The target was an XRE family transcriptional regulator from Flavobacteriales, possibly just one domain of it.

Target sequence: MERIKINIEKLKKETHSANDYLDEKYGKQGTAEREEFTKKALAFYYGELIKEKRKEKNLTQQQLADQIGKERAYIAKIEQGKTDLQISNFVQIINALGLTLQIA

Starting minibinder: DPLPFKKYIKRVYIVKVDGKLFFFLFGEFVDDDGEDALLILIFELKNGKLEFIDALYLRPPGDVTLDDIDSFFDDDDEFVELEEDD

Predicted structure:
């Protein structure tokens, strides 16, 4: 079991808002353009995390797909960041990889 | 589908703060001035949905490294578990 804590004081002191940059490049918060960016960002990170953890467990995409009752192509699309993955599906996949997310 | 990430420092952290779950997505990008930065996207998990909270950046000296990301985490009492079993 690995526990990770974030240093909120350091985060507040050492970072600056990226919202002006994102507003200029991808649209303001609440717009369809900005929502598209956030969905793509999440899809990308879900895919990279799942790929990393799958490889750490020495599982093929087919083997992972079999464990959750899906086709290999489903896993492949997720890992490429091409799926707007719902959190429930993400949790299902990380559970198949032997990981547990506790939700308070 | 491409993000503004230059070197793809691809870290996702699930953090529990004051009973709430947050997802921190870390990536390196190059801003409009051509300078490297660490982009941090923050989401809160609420009722099975991730809601966008904020986007932050910082400019470490030199290239962005995994140590820059790791410097935001310590052994405080407030943390989120991503457990390998059960």
């Amino acid at each position: 079991m690995e526990r990770i804590k974030i240093n909120i004081e350091k985060l507040k002191k050492e970072t600056h808002s990226a919202n002006d940059y994102l507003d200029e490049k991808y649209g303001k918060q609440g717009t369809a353009e900005r929502e598209e960016f956030t969905k793509k960002a999440l899809a990308f990170y879900y895919g990279e995390l799942i790929k990393e953890k799958r490889k750490e467990k020495n599982l093929t995409q087919q083997q992972l797909a079999d464990q959750i009752g899906k086709e290999r192509a489903y896993i492949a699309k997720i890992e490429q960041g091409k799926t707007d993955l719902q959190i429930s599906n993400f949790v299902q996949i990380i559970n198949a990889l032997g990981l547990t997310l506790q939700i308070a | 589908d491409p993000l503004p990430f230059k070197k793809y420092i691809k870290r996702v952290y699930i953090v529990k703060v004051d009973g709430k779950l947050f997802f921190f997505l870390f990536g390196e990008f190059v801003d409009d001035d051509g300078e490297d930065a660490l982009l941090i996207l923050i989401f809160e998990l609420k009722n099975g949905k991730l809601e966008f909270i904020d986007a932050l950046y910082l400019r470490p000296p030199g290239d962005v490294t995994l140590d820059d990301i790791d410097s935001f985490f310590d052994d405080d009492d407030e943390f989120v578990e991503l457990e390998e079993d059960d």

All structures and binding effects described here were predicted by computation, and none was measured in a laboratory.

## Step 1: positions 3, 4 and 24

The binder received proline in place of Leu3, aspartate in place of Pro4 and leucine in place of Phe24. In its opening loop, Leu3 had rested against the target's Phe37, Lys40 and Phe44, and Pro4 against Tyr26 and Phe37. Phe24 had met the target's Ile6.

The calculation strongly disfavored the set and found no reliable pose. A charge beside aromatic rings may have been costly, but the three effects could not be separated.

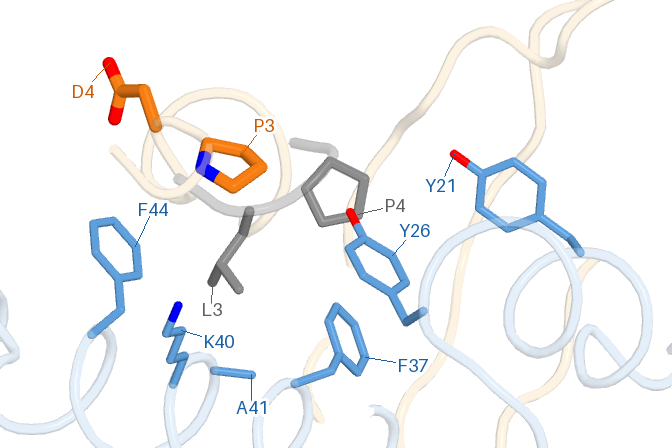
Proline in place of Leu3 and aspartate in place of Pro4 near the target's Tyr26, Phe37 and Phe44, with old side chains gray, new ones orange and target residues blue. Throughout, dashed lines are the polar contacts of just the one model drawn; the text goes by what most predictions agree on, which may be fewer bonds.

## Step 2: positions 3 and 55

Methionine went in place of Leu3, beside the target's Phe37, Lys40 and Phe44, and glycine in place of Ala55, whose backbone hydrogen-bonded to the target's Ala18.

Predicted affinity hardly moved. Met3 kept only the Phe44 contact, while Gly55 preserved the backbone bond, which needs no side chain. The starting design remained the running best.

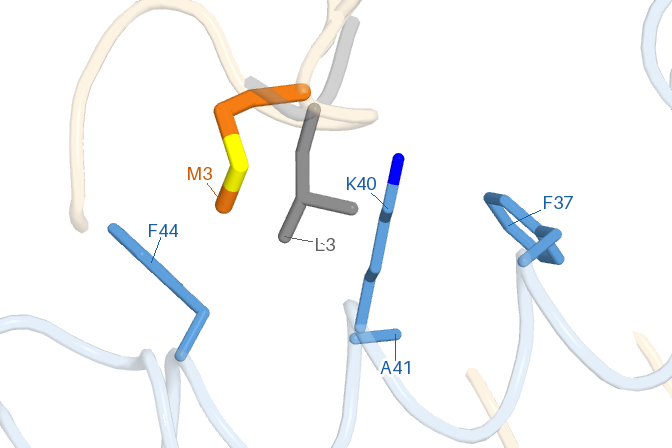
Methionine in place of Leu3, near the target's Phe37, Lys40 and Phe44.

## Step 3: positions 39 and 81

This step put glutamate in place of Leu39, which had grazed the target's Ala18, and threonine in place of Glu81, loosely beside the target's Glu2 and residues 100 to 102.

The pair was predicted to be very harmful, leaving no dependable pose. Such faint contacts did not explain the loss, though a charge at position 39 might have destabilized the binder's sheet.

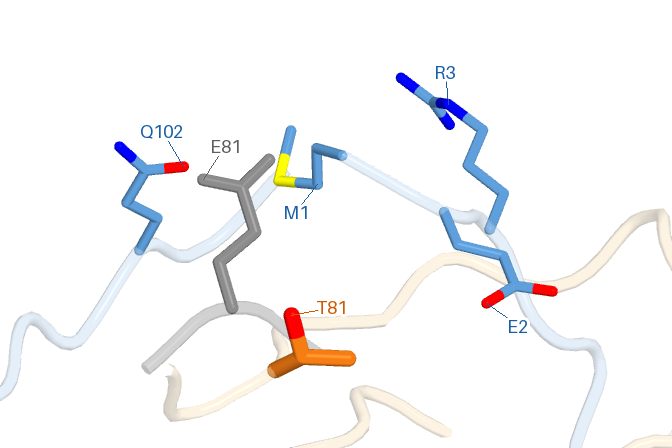
Threonine in place of Glu81, near the target's Glu2 and Gln102.

## Step 4: positions 12 and 78

The replacements were leucine in place of Val12, which lay against the target's Tyr45, and valine in place of Glu78, which skimmed the target's Ile4.

They were predicted to be harmless but no help, and were not kept. Val78 reached the target's Ile103 and Ala104, while Leu12 only brushed Tyr45 and the binder's Phe72 lost a backbone bond. Gains and losses apparently balanced.

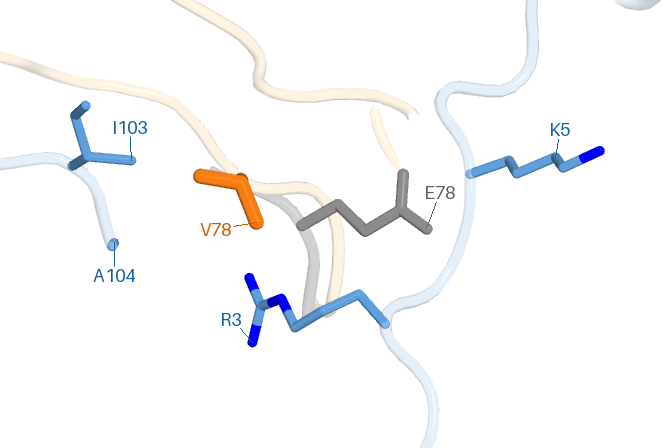
Valine in place of Glu78, near the target's Ile103 and Ala104.

## Step 5: positions 13, 32 and 55

Alanine went in place of Tyr13, lysine in place of Asp32 and threonine in place of Ala55. The old residues had, respectively, contacted the target's Ile4, formed a salt bridge with its Lys25 and bonded to its Ala18 backbone.

Predicted affinity decreased, and the pose became uncertain. Lost aromatic packing, repulsion from Lys25 and crowding at position 55 were all plausible causes.

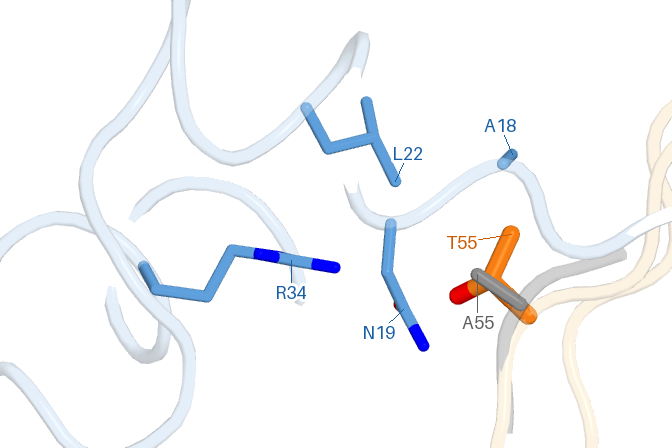
Threonine in place of Ala55, near the target's Ala18 and Asn19.

## Step 6: positions 29 and 72

The binder took tyrosine in place of Phe29, a neighbor of the target's Tyr21, and glutamine in place of Phe72. Phe72 had covered the target's Lys10, Leu11 and Thr15 and made a backbone bond to Asn7.

This variant was heavily disfavored by the calculation, with no credible pose. Polar glutamine probably covered that patch poorly, although the added hydroxyl at position 29 could also have mattered.

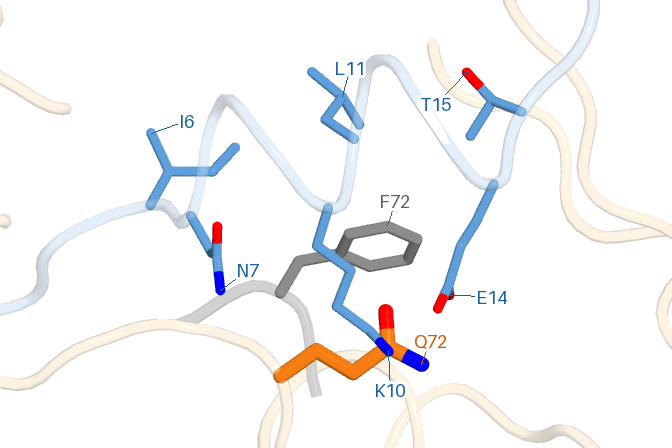
Glutamine in place of Phe72, laid onto the earlier pose beside the target's Lys10, Leu11 and Thr15.

## Step 7: positions 4 and 11

Valine was tried in place of Pro4, next to the target's Tyr26 and Phe37, with lysine in place of Arg11, which glanced off the target's Tyr45.

The calculation disfavored the pair and gave no trustworthy pose. Both variants lacking Pro4 had now fared poorly, hinting that its rigid ring shaped the loop, though neither changed it alone.

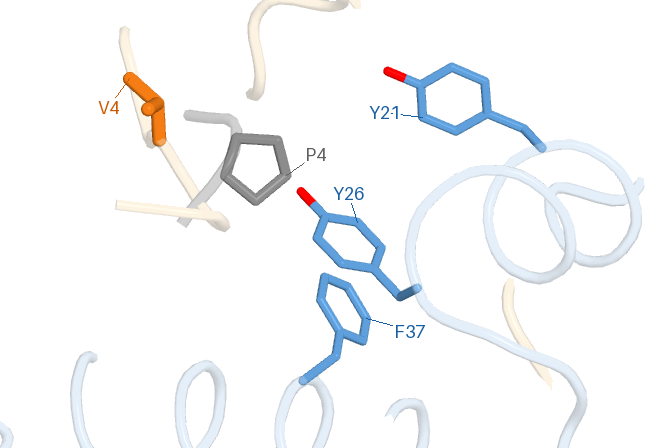
Valine in place of Pro4, near the target's Tyr26 and Phe37.

## Step 8: positions 26 and 50

Leucine went in place of Phe26, whose backbone bonded to the target's Tyr45, and asparagine in place of Leu50, which sat against the target's Leu42.

These replacements were predicted to be harmful, and no firm pose emerged. An amide likely suited the greasy Leu42 poorly, and losing the ring at position 26 may have contributed.

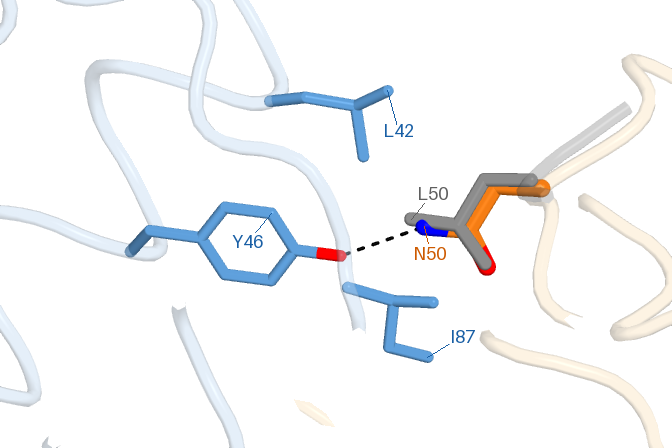
Asparagine in place of Leu50, near the target's Leu42, Tyr46 and Ile87.

## Step 9: positions 50 and 77

Here methionine stood in place of Leu50, the partner of the target's Leu42, and histidine in place of Asp77, marginally touching the target's Lys5.

Predicted affinity stayed about level, so neither was kept. Met50 still packed against Leu42, consistent with a position that wanted hydrophobic character more than one exact shape.

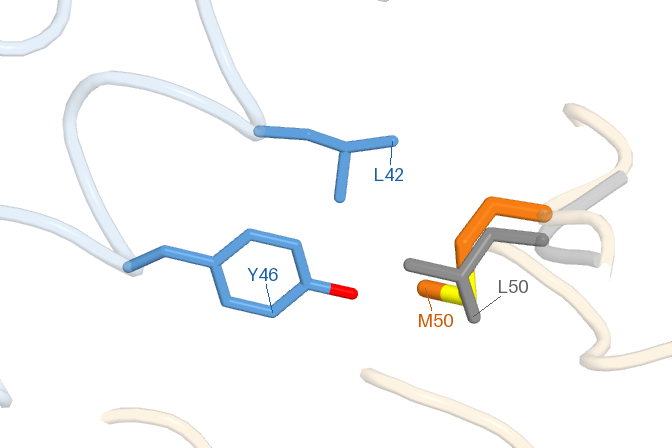
Methionine in place of Leu50, near the target's Leu42 and Tyr46.

## Step 10: positions 1 and 10

Glycine went in place of Asp1, which had brushed the target's Lys40, and proline in place of Lys10, which had leaned on the target's Phe44.

The calculation was indifferent, and the starting design still stood. Gly1 made no lasting contact and Pro10 only grazed the target's Glu52, suggesting that neither old side chain was essential.

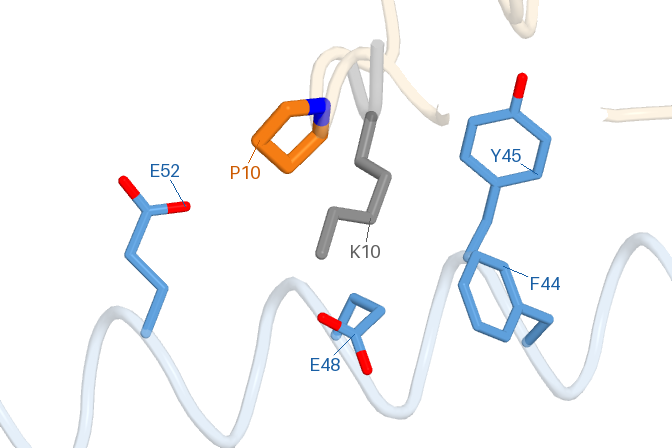
Proline in place of Lys10, near the target's Phe44 and Glu52.

## Step 11: positions 8 and 83

The binder received glycine in place of Tyr8, lightly touching the target's Phe44, and leucine in place of Glu83. Glu83 had contacted the target's Gln102 and made a backbone bond to Thr100.

Predicted affinity increased, and this became the running best. Gly8 had no stable partner, while Leu83 lost the backbone bond but packed against the target's Met1 and Gln102. Added nonpolar contact or a more flexible loop could have been responsible.

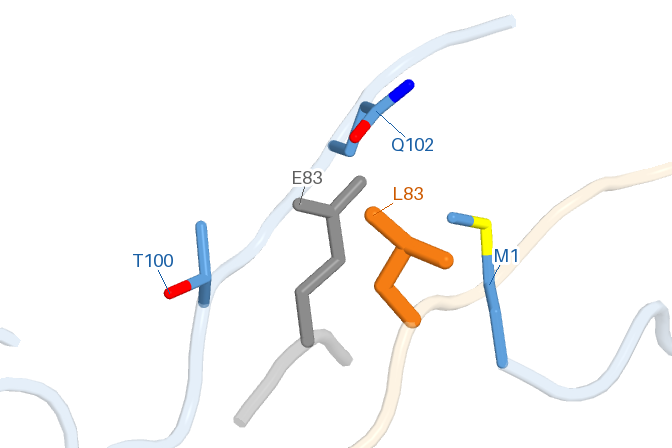
Leucine in place of Glu83, near the target's Met1, Thr100 and Gln102.

## Step 12: positions 12 and 84

Leucine went in place of Val12, now against the target's Tyr45 and Leu49, and valine in place of Glu84, which only skirted the target's Leu99.

The calculation favored the pair, and both were carried forward. Leu12 contacted the target's Leu49 and Phe90, whereas Val84 held no steady contact. Leucine's longer reach may have helped, but it had brought no net gain in step 4, so its value remained uncertain.

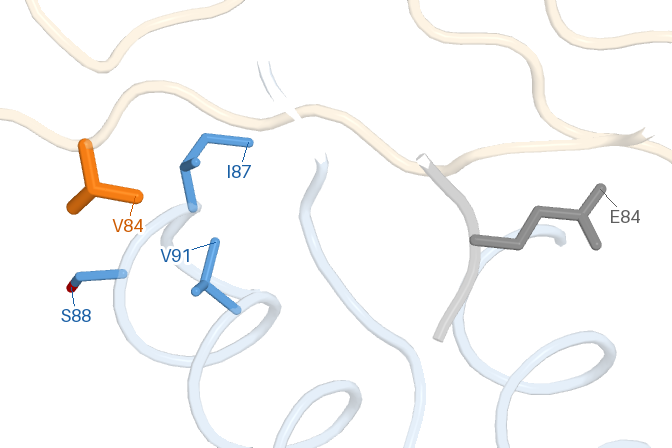
Valine in place of Glu84, with the old binder laid onto the new pose, near the target's Ile87, Ser88 and Val91.

## Step 13: positions 10 and 52

This step put glutamine in place of Lys10, then touching the target's Phe44, Tyr45 and Glu48, and glutamate in place of Phe52, which lay against the target's Gln29.

The combination was predicted to be helpful and became the running best. Gln10 touched the target's Leu49 and hydrogen-bonded to the target's Glu52. The binder's new Glu52 formed a salt bridge with the target's Arg34 and a backbone hydrogen bond with Gln29. Both replacements plausibly matched polar partners beside the hydrophobic face.

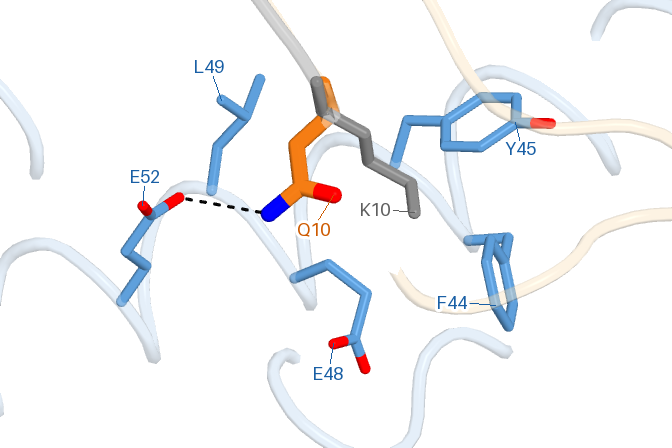
Glutamine in place of Lys10, near the target's Tyr45, Leu49 and Glu52.

## Step 14: positions 21 and 37

Isoleucine went in place of Leu21 and leucine in place of Ala37. Neither old residue had a persistent target contact in the running best.

Predicted affinity was essentially unchanged, and the variant was set aside. Ile21 met the target's Ile103, apparently too small a gain to matter, and Leu37 found no partner.

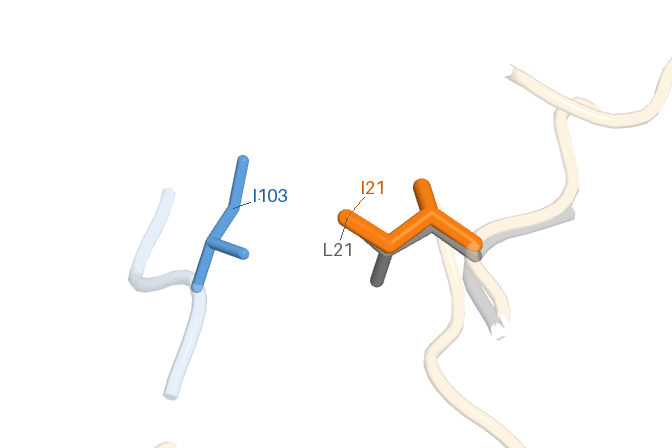
Isoleucine in place of Leu21, near the target's Ile103.

## Step 15: positions 76 and 78

The binder took valine in place of Asp76 and leucine in place of Glu78. These loop acids had lightly touched the target's Lys5 and its Arg3 and Ala104, respectively.

The calculation disfavored the change. Val76 merely grazed the target's Ile4, Leu78 held no contact, and the binder's Phe5 lost several contacts. Removing two acids near basic residues may have cost attraction without adding packing.

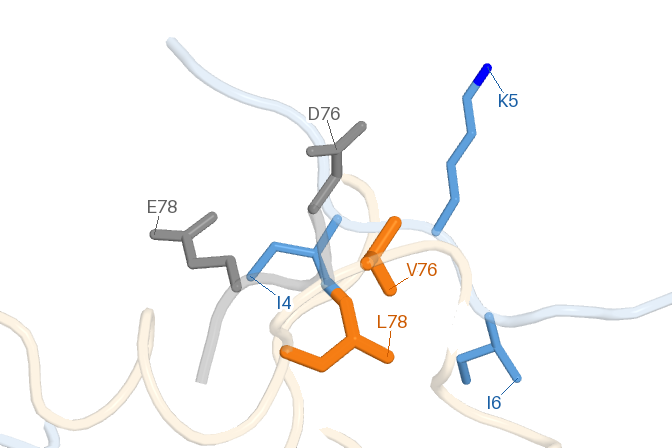
Leucine in place of Glu78 and valine in place of Asp76, with the old binder laid onto the new pose, near the target's Ile4, Lys5 and Ile6.

## Step 16: positions 55 and 76

Tyrosine went in place of Ala55, backbone-bonded to the target's Ala18, and glutamine in place of Asp76, loosely beside the target's Lys5.

Predicted affinity decreased sharply, and no convincing pose remained. With glycine tolerated and both threonine and tyrosine appearing in poorer variants, position 55 seemed short of room. Losing Asp76 may also have hurt.

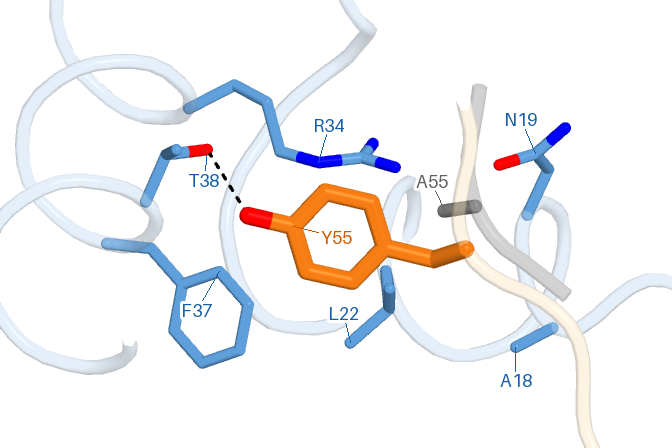
Tyrosine in place of Ala55, near the target's Ala18, Asn19 and Leu22.

## Step 17: positions 10 and 80

Lysine went in place of Gln10, which had contacted the target's Leu49 and Glu52, and tyrosine in place of Val80, at the fringe of the target's Leu101 and Gln102.

The pair was predicted to be harmful. Lys10 returned to the target's Phe44 and Tyr45 without the hydrogen bond, and Tyr80 only brushed the target's Ile4. This hinted that glutamine suited position 10 better, although the bulky tyrosine could have been to blame.

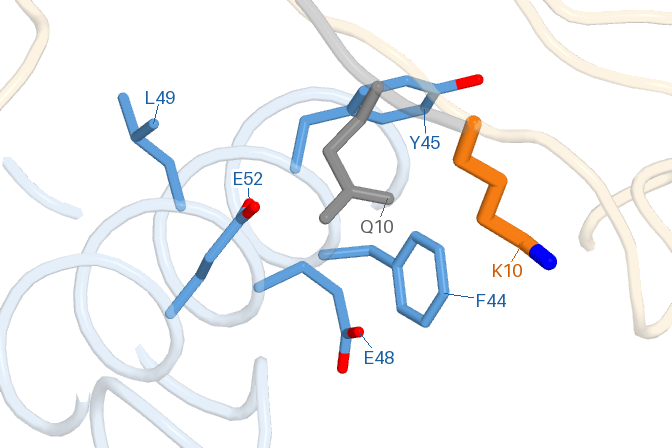
Lysine in place of Gln10, near the target's Phe44, Tyr45 and Glu52.

## Step 18: positions 27, 37 and 82

The replacements were methionine in place of Gly27, leucine in place of Ala37 and serine in place of Leu82. Gly27 had just reached the target's Tyr45 and Leu82 its Leu101, while Ala37 had no steady partner.

Predicted affinity increased, and all three were kept. Met27 packed against the target's Ala41 and Phe44, Leu37 stayed unengaged, and Ser82 skimmed the target's Thr100 and Gln102. Methionine probably filled space that glycine had left, though it was not tested alone. The gain came despite Gln10 losing its bond to the target's Glu52.

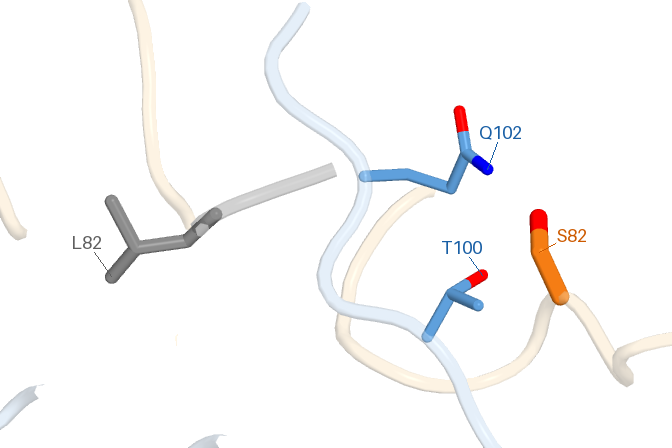
Serine in place of Leu82, with the old binder laid onto the new pose, near the target's Thr100 and Gln102.

## What the predictions favored

The best design combined the replacements from steps 11, 12, 13 and 18. The calculation strongly favored it over the start and modelled its interface with confidence.

Final sequence: DPLPFKKGIQRLYIVKVDGKLFFFLFMEFVDDDGEDLLLILIFELKNGKLEEIDALYLRPPGDVTLDDIDSFFDDDDEFVESLVDD

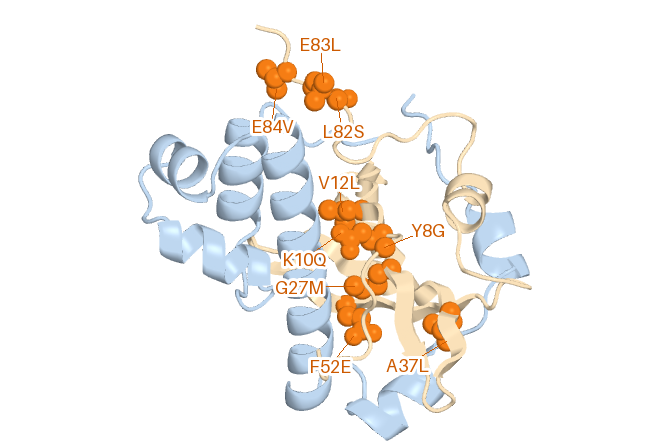
The final complex, with the target pale blue, the binder pale orange and side chains that differ from the start as orange spheres.

The predictions favored hydrophobic cover for the target's helical face from Phe37 to Tyr45, supplied by binder positions 5, 12, 25, 27, 41, 43 and 50. The binder's Phe24 and Phe72 covered a second patch around the target's Leu11. Backbone bonds from binder positions 14, 55, 57, 72 and 74 held the target's Ala104, Ala18, His16, Asn7 and Lys5, respectively.

Polar groups were best placed beside specific partners: the binder's Asp32 by the target's Lys25, its Glu52 by Arg34, and its Gln10 by the Tyr45 backbone. Because replacements always came in groups, the cautions were inferences. The predictions argued for keeping Pro4 and Asp76, and for avoiding bulk at position 55, reversed charge at 32, and polar or charged side chains at 39, 50 and 72.